Student: The target is a RidA family protein from Epibacterium ulvae: MKISRQQIVAYVSVRFSGGSSGEQTEAVLQIMKQALEGAGSSMEKVVKVTIYVTDAAHFGPVNEVYERYLSALYPVRSLIAVDAWPLPFDVEIDCIAEV

The starting binder is an antibody Fv: VH: DVQLQESGPSLVKPSQTLSLTCSVTGDSITRQLWSWIRKFPGNRLEYMGYVFSEEIAFYNPSLKSRISITRDTSKNQYYLDLNSVTTEDTATYYCANYDLDYWGQGTLVTVSA VL: DIVLTQSPATLSVTPGNSVSLSCRASQSVGFKLHWYQQKSHESPRLLIKYTSYRESGIPSRFRGRGRGTRFRLSINSVETEDFGMYFCQQSNGRHLTFGGGTKLEIK

This is the structural model for those sequences.
């Protein structure tokens, strides 16, 4: 008899308003870390990150901050420029992590 | 330049396990999450789930007791196993990446006695 | 699960005319709504990602708009190669879901 096993994953989506895109990214990643830990996960268990920015000019500053938090862990990463947000923020980060 | 190709049987009997393979070329399977999707007669699409590793997968709740998605990094392939099939599992099965911008060509699987 | 309801189920149009397809979500998906075209005997093809961004190679006559729970795909001056099925899909969570589809057919 074959036993099917589902692993539990967490999906976390974080945004933060205020400051430069680098400062927003710092806040978003700190909030994401806390949310993962609250769900029984951790930054080390992140397997995919999607970064949304309102302008491609933000990719540089966002990437500099991102690499301090996640580059040594090598999650699958997507970077996406979107048009405008209805709210005054420049960065949103979503992740998928193992619980 | 990523390409995906489904393979497996086109006919499966009720109560058996449907097993499909997706062969990925143009990138390492370890660099993405990989999906299975199916299209029923009548053109309804259903997202079935995704895999990243042996420990990290997500399955559609409607299928979770019957579905397993696994991968083999040495063959650069990932797999669908769907247990205890019925005629209602007759569909075209697609492999795709998680972001759903690369799709295989699809394979029709008929479940019939 | 987030249910996506597409309308109309079937849309008949004469080539050269314009159409608008609707997708409504049972709860907000923000901007994370995508559109696919599927012609007979083909795999789904991504047209529009994240509400309004055309995938590479997609003609400018395809335009997406919306936010939250209400989204539309417009096709200006429909061409004969545009007939087929259109699906919306959301990625706002770990449970990805598709709409029921709109069939675009020649009038």
């Amino acid at each position: 008899m074959k036993i099917s096993r589902q692993q539990i994953v967490a999906y976390v989506s974080v945004r933060f308003s205020g400051g430069s895109s680098g400062e927003q990214t710092e806040a978003v990643l700190q909030i994401m870390k806390q949310a993962l830990e609250g769900a029984g996960s951790s930054m080390e268990k992140v397997v995919k990150v999607t970064i949304y920015v309102t302008d491609a000019a933000h990719f540089g500053p966002v990437n500099e901050v991102y690499e301090r938090y996640l580059s040594a862990l090598y999650p699958v990463r997507s970077l996406i420029a979107v048009d405008a947000w209805p709210l005054p923020f420049d960065v949103e980060i979503d992740c998928i992590a193992e619980v | 330049d990523v390409q995906l190709q489904e393979s497996g049987p086109s006919l499966v009997k009720p109560s058996q396990t449907l097993s499909l393979t997706c062969s990925v070329t143009g990138d390492s399977i370890t660099r993405q999450l990989w999906s299975w999707i199916r299209k029923f007669p009548g053109n309804r699409l259903e997202y079935m789930g995704y895999v990243f590793s042996e420990e990290i997968a997500f399955y559609n709740p409607s299928l979770k007791s019957r579905i397993s998605i696994t991968r083999d990094t040495s063959k650069n392939q990932y797999y669908l196993d769907l247990n205890s099939v019925t005629t209602e599992d007759t569909a075209t099965y697609y492999c795709a990446n998680y972001d759903l911008d690369y799709w295989g060509q699809g394979t029709l699987v008929t479940v019939s006695a | 699960d987030i249910v996506l309801t597409q309308s109309p189920a079937t849309l008949s149009v004469t080539p050269g005319n314009s159409v608008s397809l609707s997708c409504r979500a049972s709860q907000s998906v923000g901007f994370k709504l995508h559109w696919y075209q599927q012609k007979s005997h083909e795999s789904p093809r991504l047209l529009i990602k994240y509400t309004s961004y055309r995938e590479s190679g997609i003609p400018s006559r395809f335009r997406g708009r919306g936010r939250g729970t209400r989204f539309r795909l417009s096709i200006n001056s429909v061409e004969t190669e545009d007939f087929g099925m259109y699906f919306c899909q959301q990625s706002n969570g770990r449970h990805l879901t598709f709409g029921g589809g709109t069939k675009l057919e020649i009038k």

Where does it sit?

Tutor: Mostly against the target's strands, including V9, Y11, V47, K48, Y52, I80, E92, D94 and I96, and on loop residues near the N-terminus and around W85. All structures and binding outcomes here are computed, not measured. Antibody residues are marked heavy or light and numbered sequentially along each chain. Each step edits the running best, initially the starting design, and is compared with it.

Student: The first step is light S52R, in CDR-L2, where the serine grazes target D83. What happens?

Tutor: The calculation has no real preference. The arginine only brushes target A84 and forms no salt bridge with D83, so its charge seems to go unused.

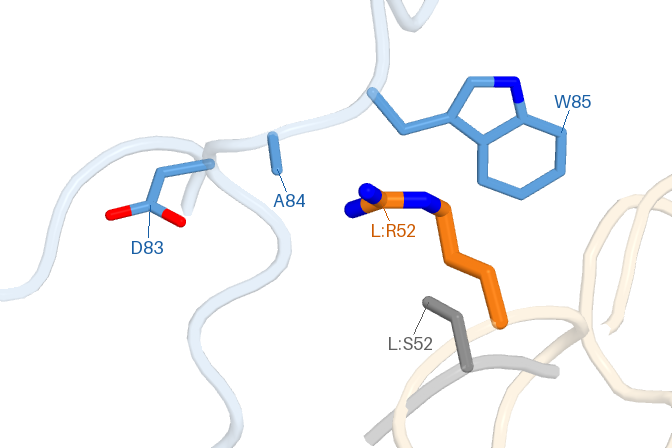
Light S52R near target D83, A84 and W85, with the old side chain gray, the new one orange and target residues blue. Only one of the repeated predictions is pictured each time, with dashes for its possible hydrogen bonds; only those that persist from model to model count as bonds in the text.

Student: What about heavy F58S + light N92M? The CDR-H2 phenylalanine skims target Q6 and V9, and the CDR-L3 asparagine skims Y11.

Tutor: Predicted binding is about the same. Neither new residue keeps a steady contact, and light K32 and R94 lose hydrogen bonds to target Y11 and V9. The contacts don't explain why that costs so little.

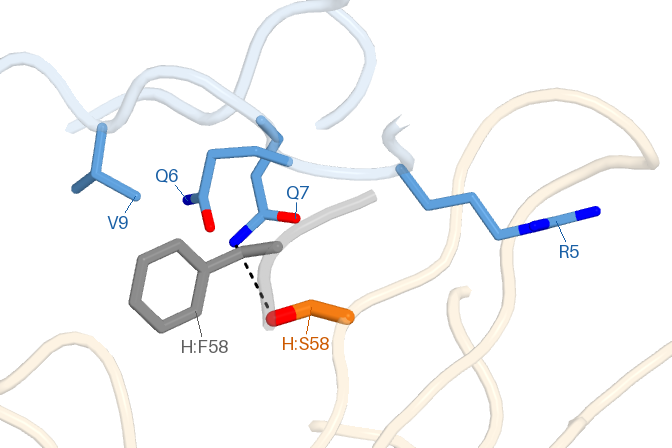
Heavy F58S with target R5, Q6, Q7 and V9.

Student: Next is light F31M + light Y50N. In CDR-L1, F31 packs against target Y52, V82, W85 and E92; in CDR-L2, Y50 lies against target Y52 and I80.

Tutor: This is expected to be a weaker binder. Methionine keeps only W85, and asparagine hardly reaches the target. That largely hydrophobic patch probably suits broad rings, though either edit could be responsible.

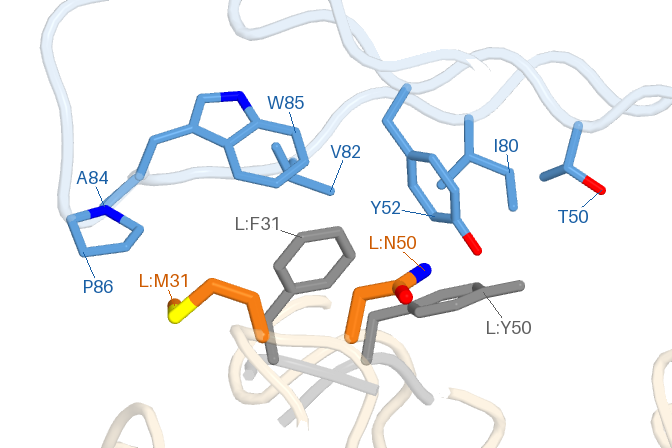
Light F31M + light Y50N with target Y52, I80, V82 and W85.

Student: And heavy R31F? That CDR-H1 arginine has only a glancing contact with target V76.

Tutor: It is strongly disfavored by the calculation, which finds no reliable pose. Such a faint contact doesn't account for the loss; the arginine's charge or its effect on the loop may matter.

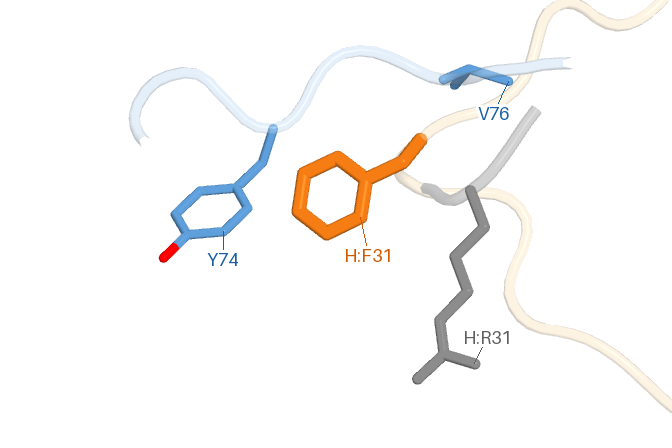
Heavy R31F laid onto the earlier design's pose, near target Y74 and V76.

Student: How does light F31Y + light N92F fare? F31 sits in the patch by target Y52 and W85, and N92 at the edge of Y11.

Tutor: Weaker binding is predicted, and the complex can't be placed with confidence. The added hydroxyl may not fit the patch, or a ring at light 92 may crowd Y11; this step can't tell them apart.

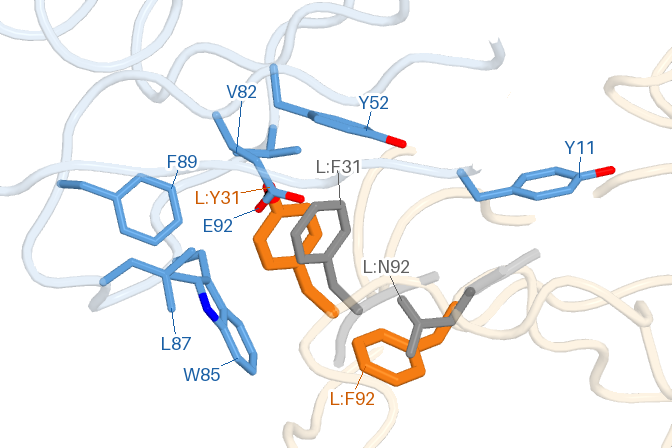
Light F31Y + light N92F with target Y11, Y52, V82 and W85.

Student: Take heavy L33N, in CDR-H1. The leucine rests against target K48.

Tutor: It is neither favored nor disfavored, so the starting design remains the running best. Asparagine leans on target V76, while heavy Y50 picks up I96 and heavy F52 picks up K48 and I96. Those neighbors seem to compensate for the leucine.

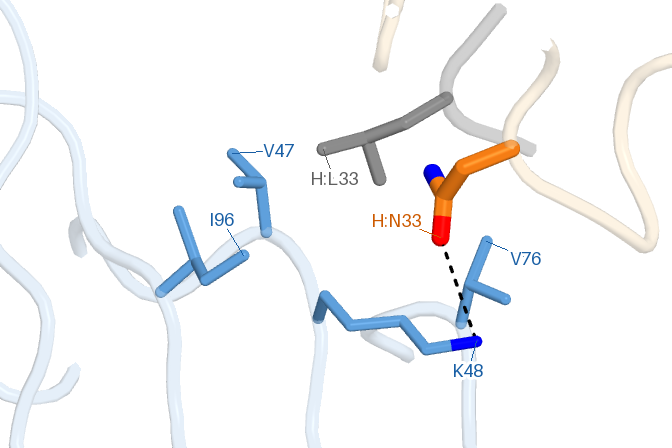
Heavy L33N with target V47, K48, V76 and I96.

Student: Now heavy E55F + light F31I. The CDR-H2 glutamate just reaches target Q7 and E98, and F31 has its contacts around W85.

Tutor: The calculation disfavors the pair. Heavy F55 merely grazes target R5 and E98. Light I31 holds V82 and W85 but loses Y52 and E92, suggesting that a short, branched side chain can't span the patch, although the heavy edit may contribute.

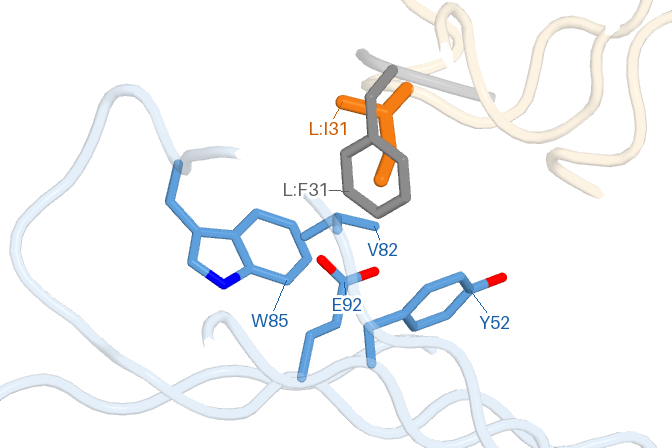
Light F31I with target Y52, V82, W85 and E92.

Student: What does heavy D99N do? This CDR-H3 aspartate forms a salt bridge with target K48.

Tutor: The variant is expected to be a much weaker binder, and no dependable pose emerges. Asparagine is nearly the same shape but neutral, so the charge pairing with K48 is probably an anchor.

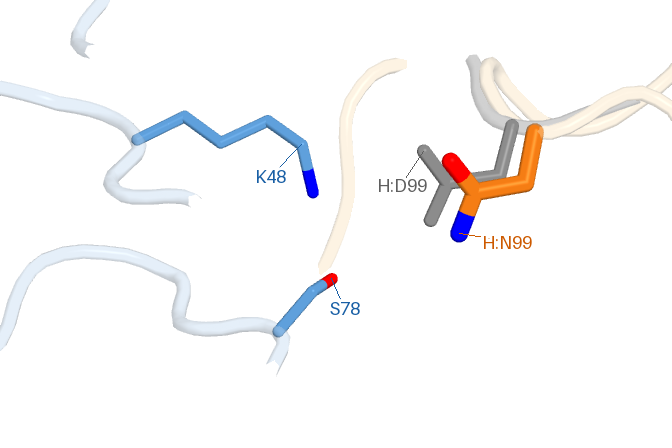
Heavy D99N laid onto the earlier design's pose, with target K48 and S78.

Student: Then heavy I56L, in CDR-H2, where isoleucine packs against target V47 and E98?

Tutor: The calculation favors it, and it becomes the running best. Leucine turns to target R5, and heavy F52 gains Q7 and V9, though heavy I67 loses a backbone hydrogen bond to S4. Moving the branch away from the backbone may let the loop settle against the target's first strand.

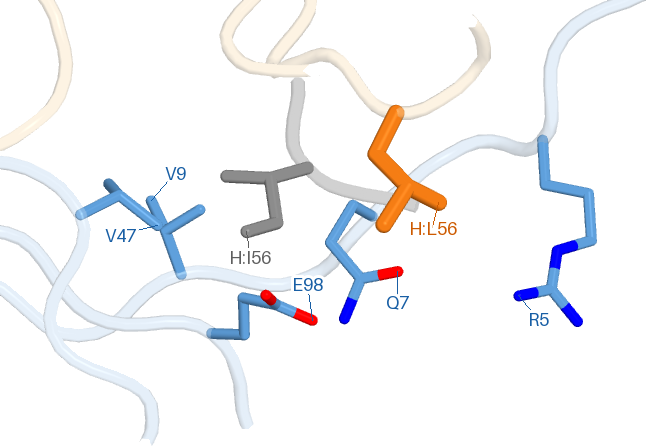
Heavy I56L with target R5, Q7, V9, V47 and E98.

Student: On that design, what about heavy T30P + heavy E55D? T30, in CDR-H1, brushes target V76, and E55 shares a backbone hydrogen bond with R5.

Tutor: Expect a weaker binder. Proline has no lasting contact, aspartate loses the bond to R5, and heavy F52 leaves Q7 and V9. Either proline's rigidity or the shorter acid could be shifting the loops.

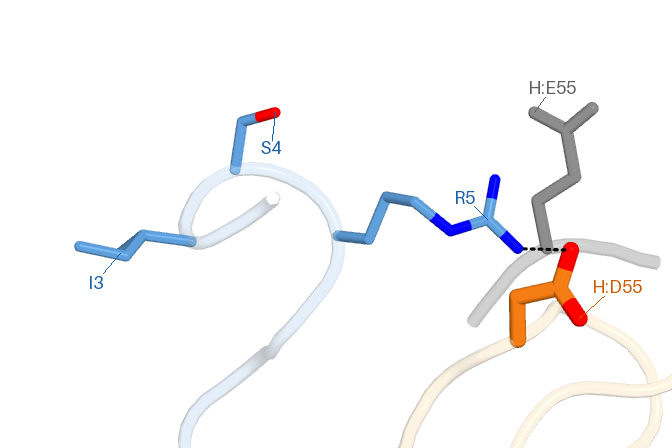
Heavy E55D with target I3, S4 and R5.

Student: Consider heavy Y50F + heavy A57L, both in CDR-H2. Y50 packs against target I96, and A57 pairs backbone to backbone with Q7.

Tutor: Together they are heavily disfavored. Phenylalanine keeps I96, but leucine lies against Q6 without the backbone bond. Heavy F52 and F58 come off target V9, and heavy E55 ends up near the like charge of target E98. The bulkier leucine may displace the loop, though the lost hydroxyl could matter too.

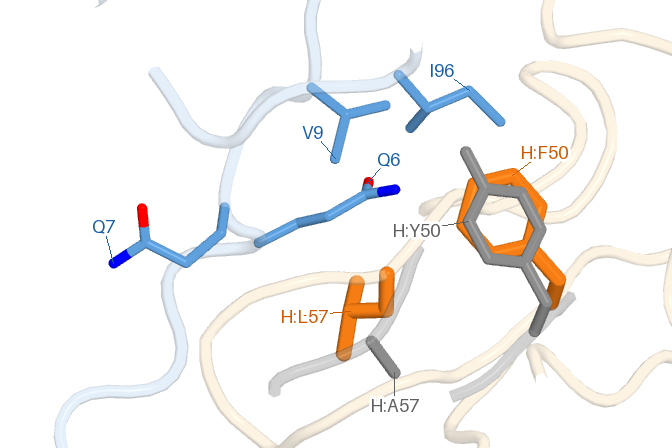
Heavy Y50F + heavy A57L with target Q6, Q7, V9 and I96.

Student: And light Y53V + light G93L? Y53, in CDR-L2, packs against target V82 and hydrogen-bonds to the D83 backbone. G93, in CDR-L3, barely meets Y11.

Tutor: Predicted binding is far weaker, with no trustworthy pose. Valine's side chain can't make that hydrogen bond, and leucine may strain a loop that needs glycine's flexibility. Either could be the cause.

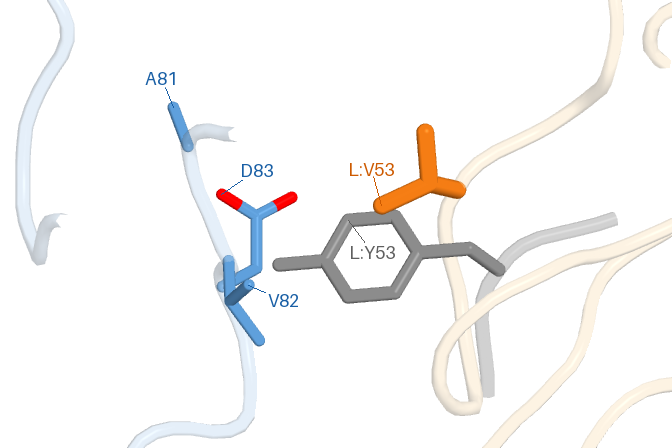
Light Y53V with target A81, V82 and D83.

Student: What of heavy Y98D? The CDR-H3 tyrosine lies against target K48 and I96.

Tutor: It is disfavored by the calculation. Aspartate does form a salt bridge with K48, but it gives up I96. With heavy D99 already pairing with that lysine, a ring covering nonpolar surface is probably worth more than another acid.

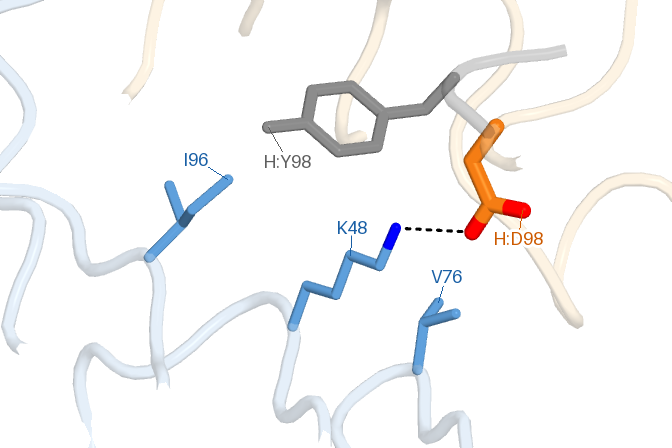
Heavy Y98D with target K48, V76 and I96.

Student: Next comes light Y50R, replacing the ring against target Y52 and I80.

Tutor: A much weaker binder is expected, and the pose becomes uncertain. This edit stands alone, so light 50 itself matters. Arginine likely brings an unpaired charge to a surface better suited to a flat ring, which fits the earlier pair containing light Y50N.

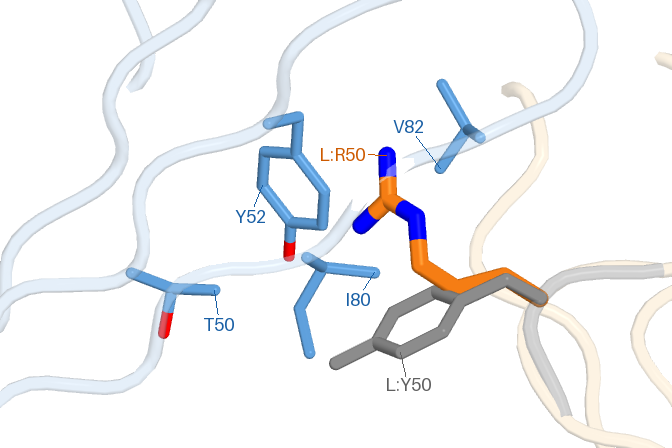
Light Y50R laid onto the earlier design's pose, with target T50, Y52, I80 and V82.

Student: How about heavy L33F? In the running best, the leucine touches target K48 and V76.

Tutor: The calculation strongly disfavors it and settles on no convincing pose. Since asparagine was tolerated here, the trouble is probably the ring's bulk.

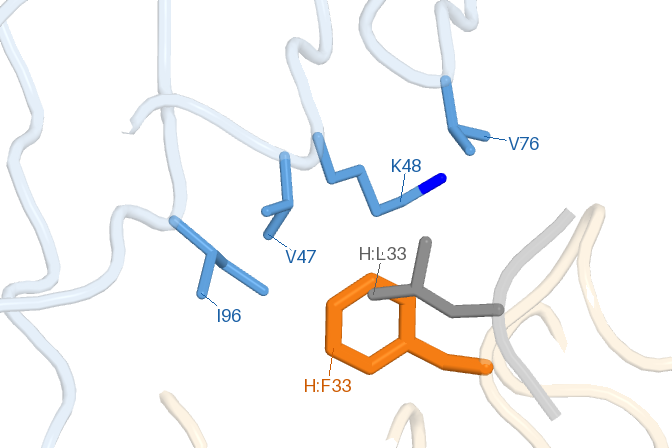
Heavy L33F with target V47, K48, V76 and I96.

Student: Now light S52G + light Y53N. The serine has no steady contact at this point, and the tyrosine has target V82 and the D83 backbone.

Tutor: This is expected to be a stronger binder and is carried forward as the running best. Asparagine hydrogen-bonds to the backbone of target A81 and D83 and packs against D83, while glycine skims D83 and A84. Light Y50 gains V82, and light T51 gains A84. Smaller residues may let CDR-L2 come closer, with an amide supplying bonds that valine couldn't, but the credit belongs to the pair.

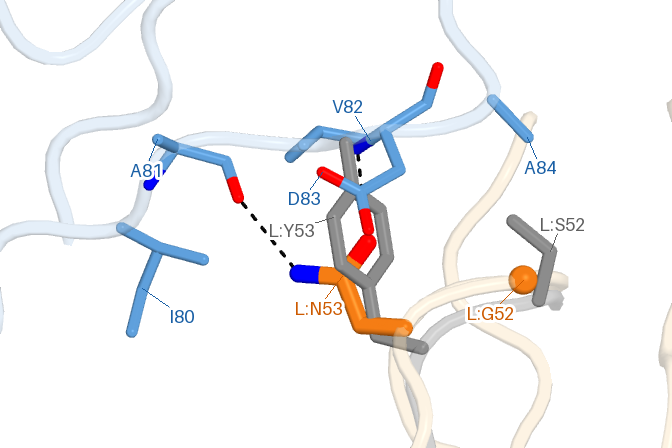
Light S52G + light Y53N with target A81, V82, D83 and A84.

Student: What does heavy F58Y do? The phenylalanine now packs against target V9.

Tutor: Predicted binding hardly changes, so the running best stays. Tyrosine keeps V9, and its hydroxyl appears to add nothing.

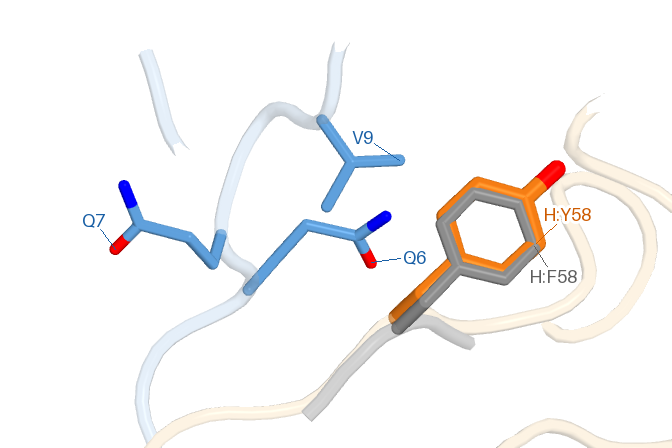
Heavy F58Y with target Q6, Q7 and V9.

Student: And heavy L33F on this running best, where the leucine still touches target K48 and V76?

Tutor: It is disfavored, though less severely than before. The ring finds target V47, K48 and I96, but heavy Y50 loses I96 and heavy F52 loses V9 and E98. It seems to win its contacts by displacing its neighbors.

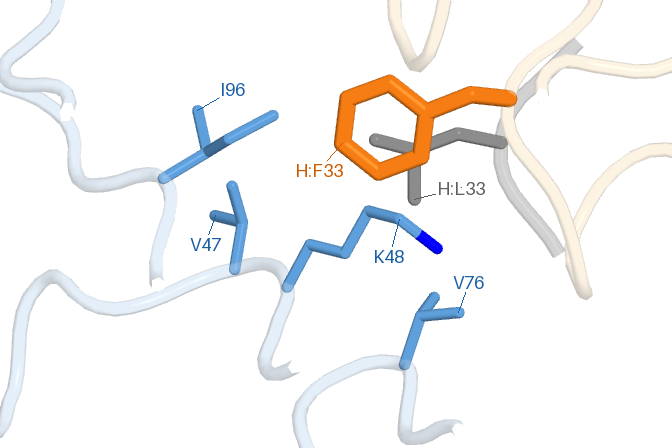
Heavy L33F in the updated design, with target V47, K48, V76 and I96.

Student: Which design is best overall?

Tutor: The one carrying heavy I56L + light S52G + light Y53N. It is expected to be a much stronger binder than the start, and its interface is predicted with confidence.

Its sequence is: VH: DVQLQESGPSLVKPSQTLSLTCSVTGDSITRQLWSWIRKFPGNRLEYMGYVFSEELAFYNPSLKSRISITRDTSKNQYYLDLNSVTTEDTATYYCANYDLDYWGQGTLVTVSA VL: DIVLTQSPATLSVTPGNSVSLSCRASQSVGFKLHWYQQKSHESPRLLIKYTGNRESGIPSRFRGRGRGTRFRLSINSVETEDFGMYFCQQSNGRHLTFGGGTKLEIK

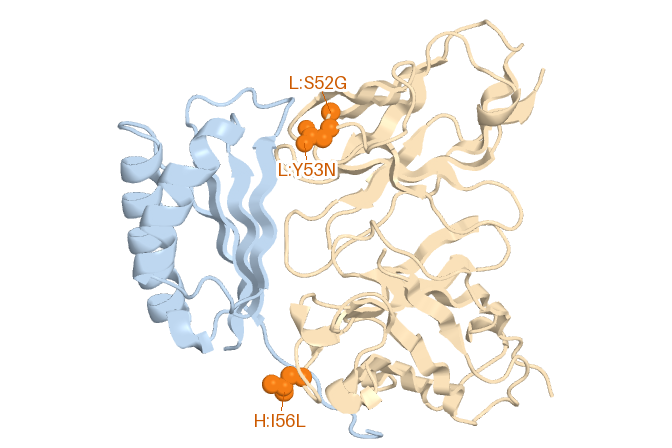
The whole final complex, with the target pale blue, the binder pale orange and side chains that differ from the start as orange spheres.

Student: So what does this target want from a binder?

Tutor: The predictions favor an acid at heavy 99, paired with target K48, beside a ring at heavy 98 covering K48 and I96. They favor aromatics on the patch around target Y52, I80, V82 and W85: tyrosine at light 50 and probably phenylalanine at light 31, which was only changed alongside other edits. Light K32 pairs with target E92 and D94, and light R94 bonds to the V9 backbone, though neither was edited.

At the edges, they favor a close fit to the target's backbone. That means leucine at heavy 56, with A57 bonded to target Q7 and heavy F52 lying across Q7, V9, V47 and E98. It also means glycine and asparagine together at light 52 and 53, along target A81 to A84. Heavy 58 appears more forgiving.

They weigh against phenylalanine at heavy 31 or 33, arginine at light 50, neutralizing heavy D99, and trading the ring at heavy 98 for an acid. Less certainly, since those edits came in pairs, they also discourage bulk at heavy 57 and light 93.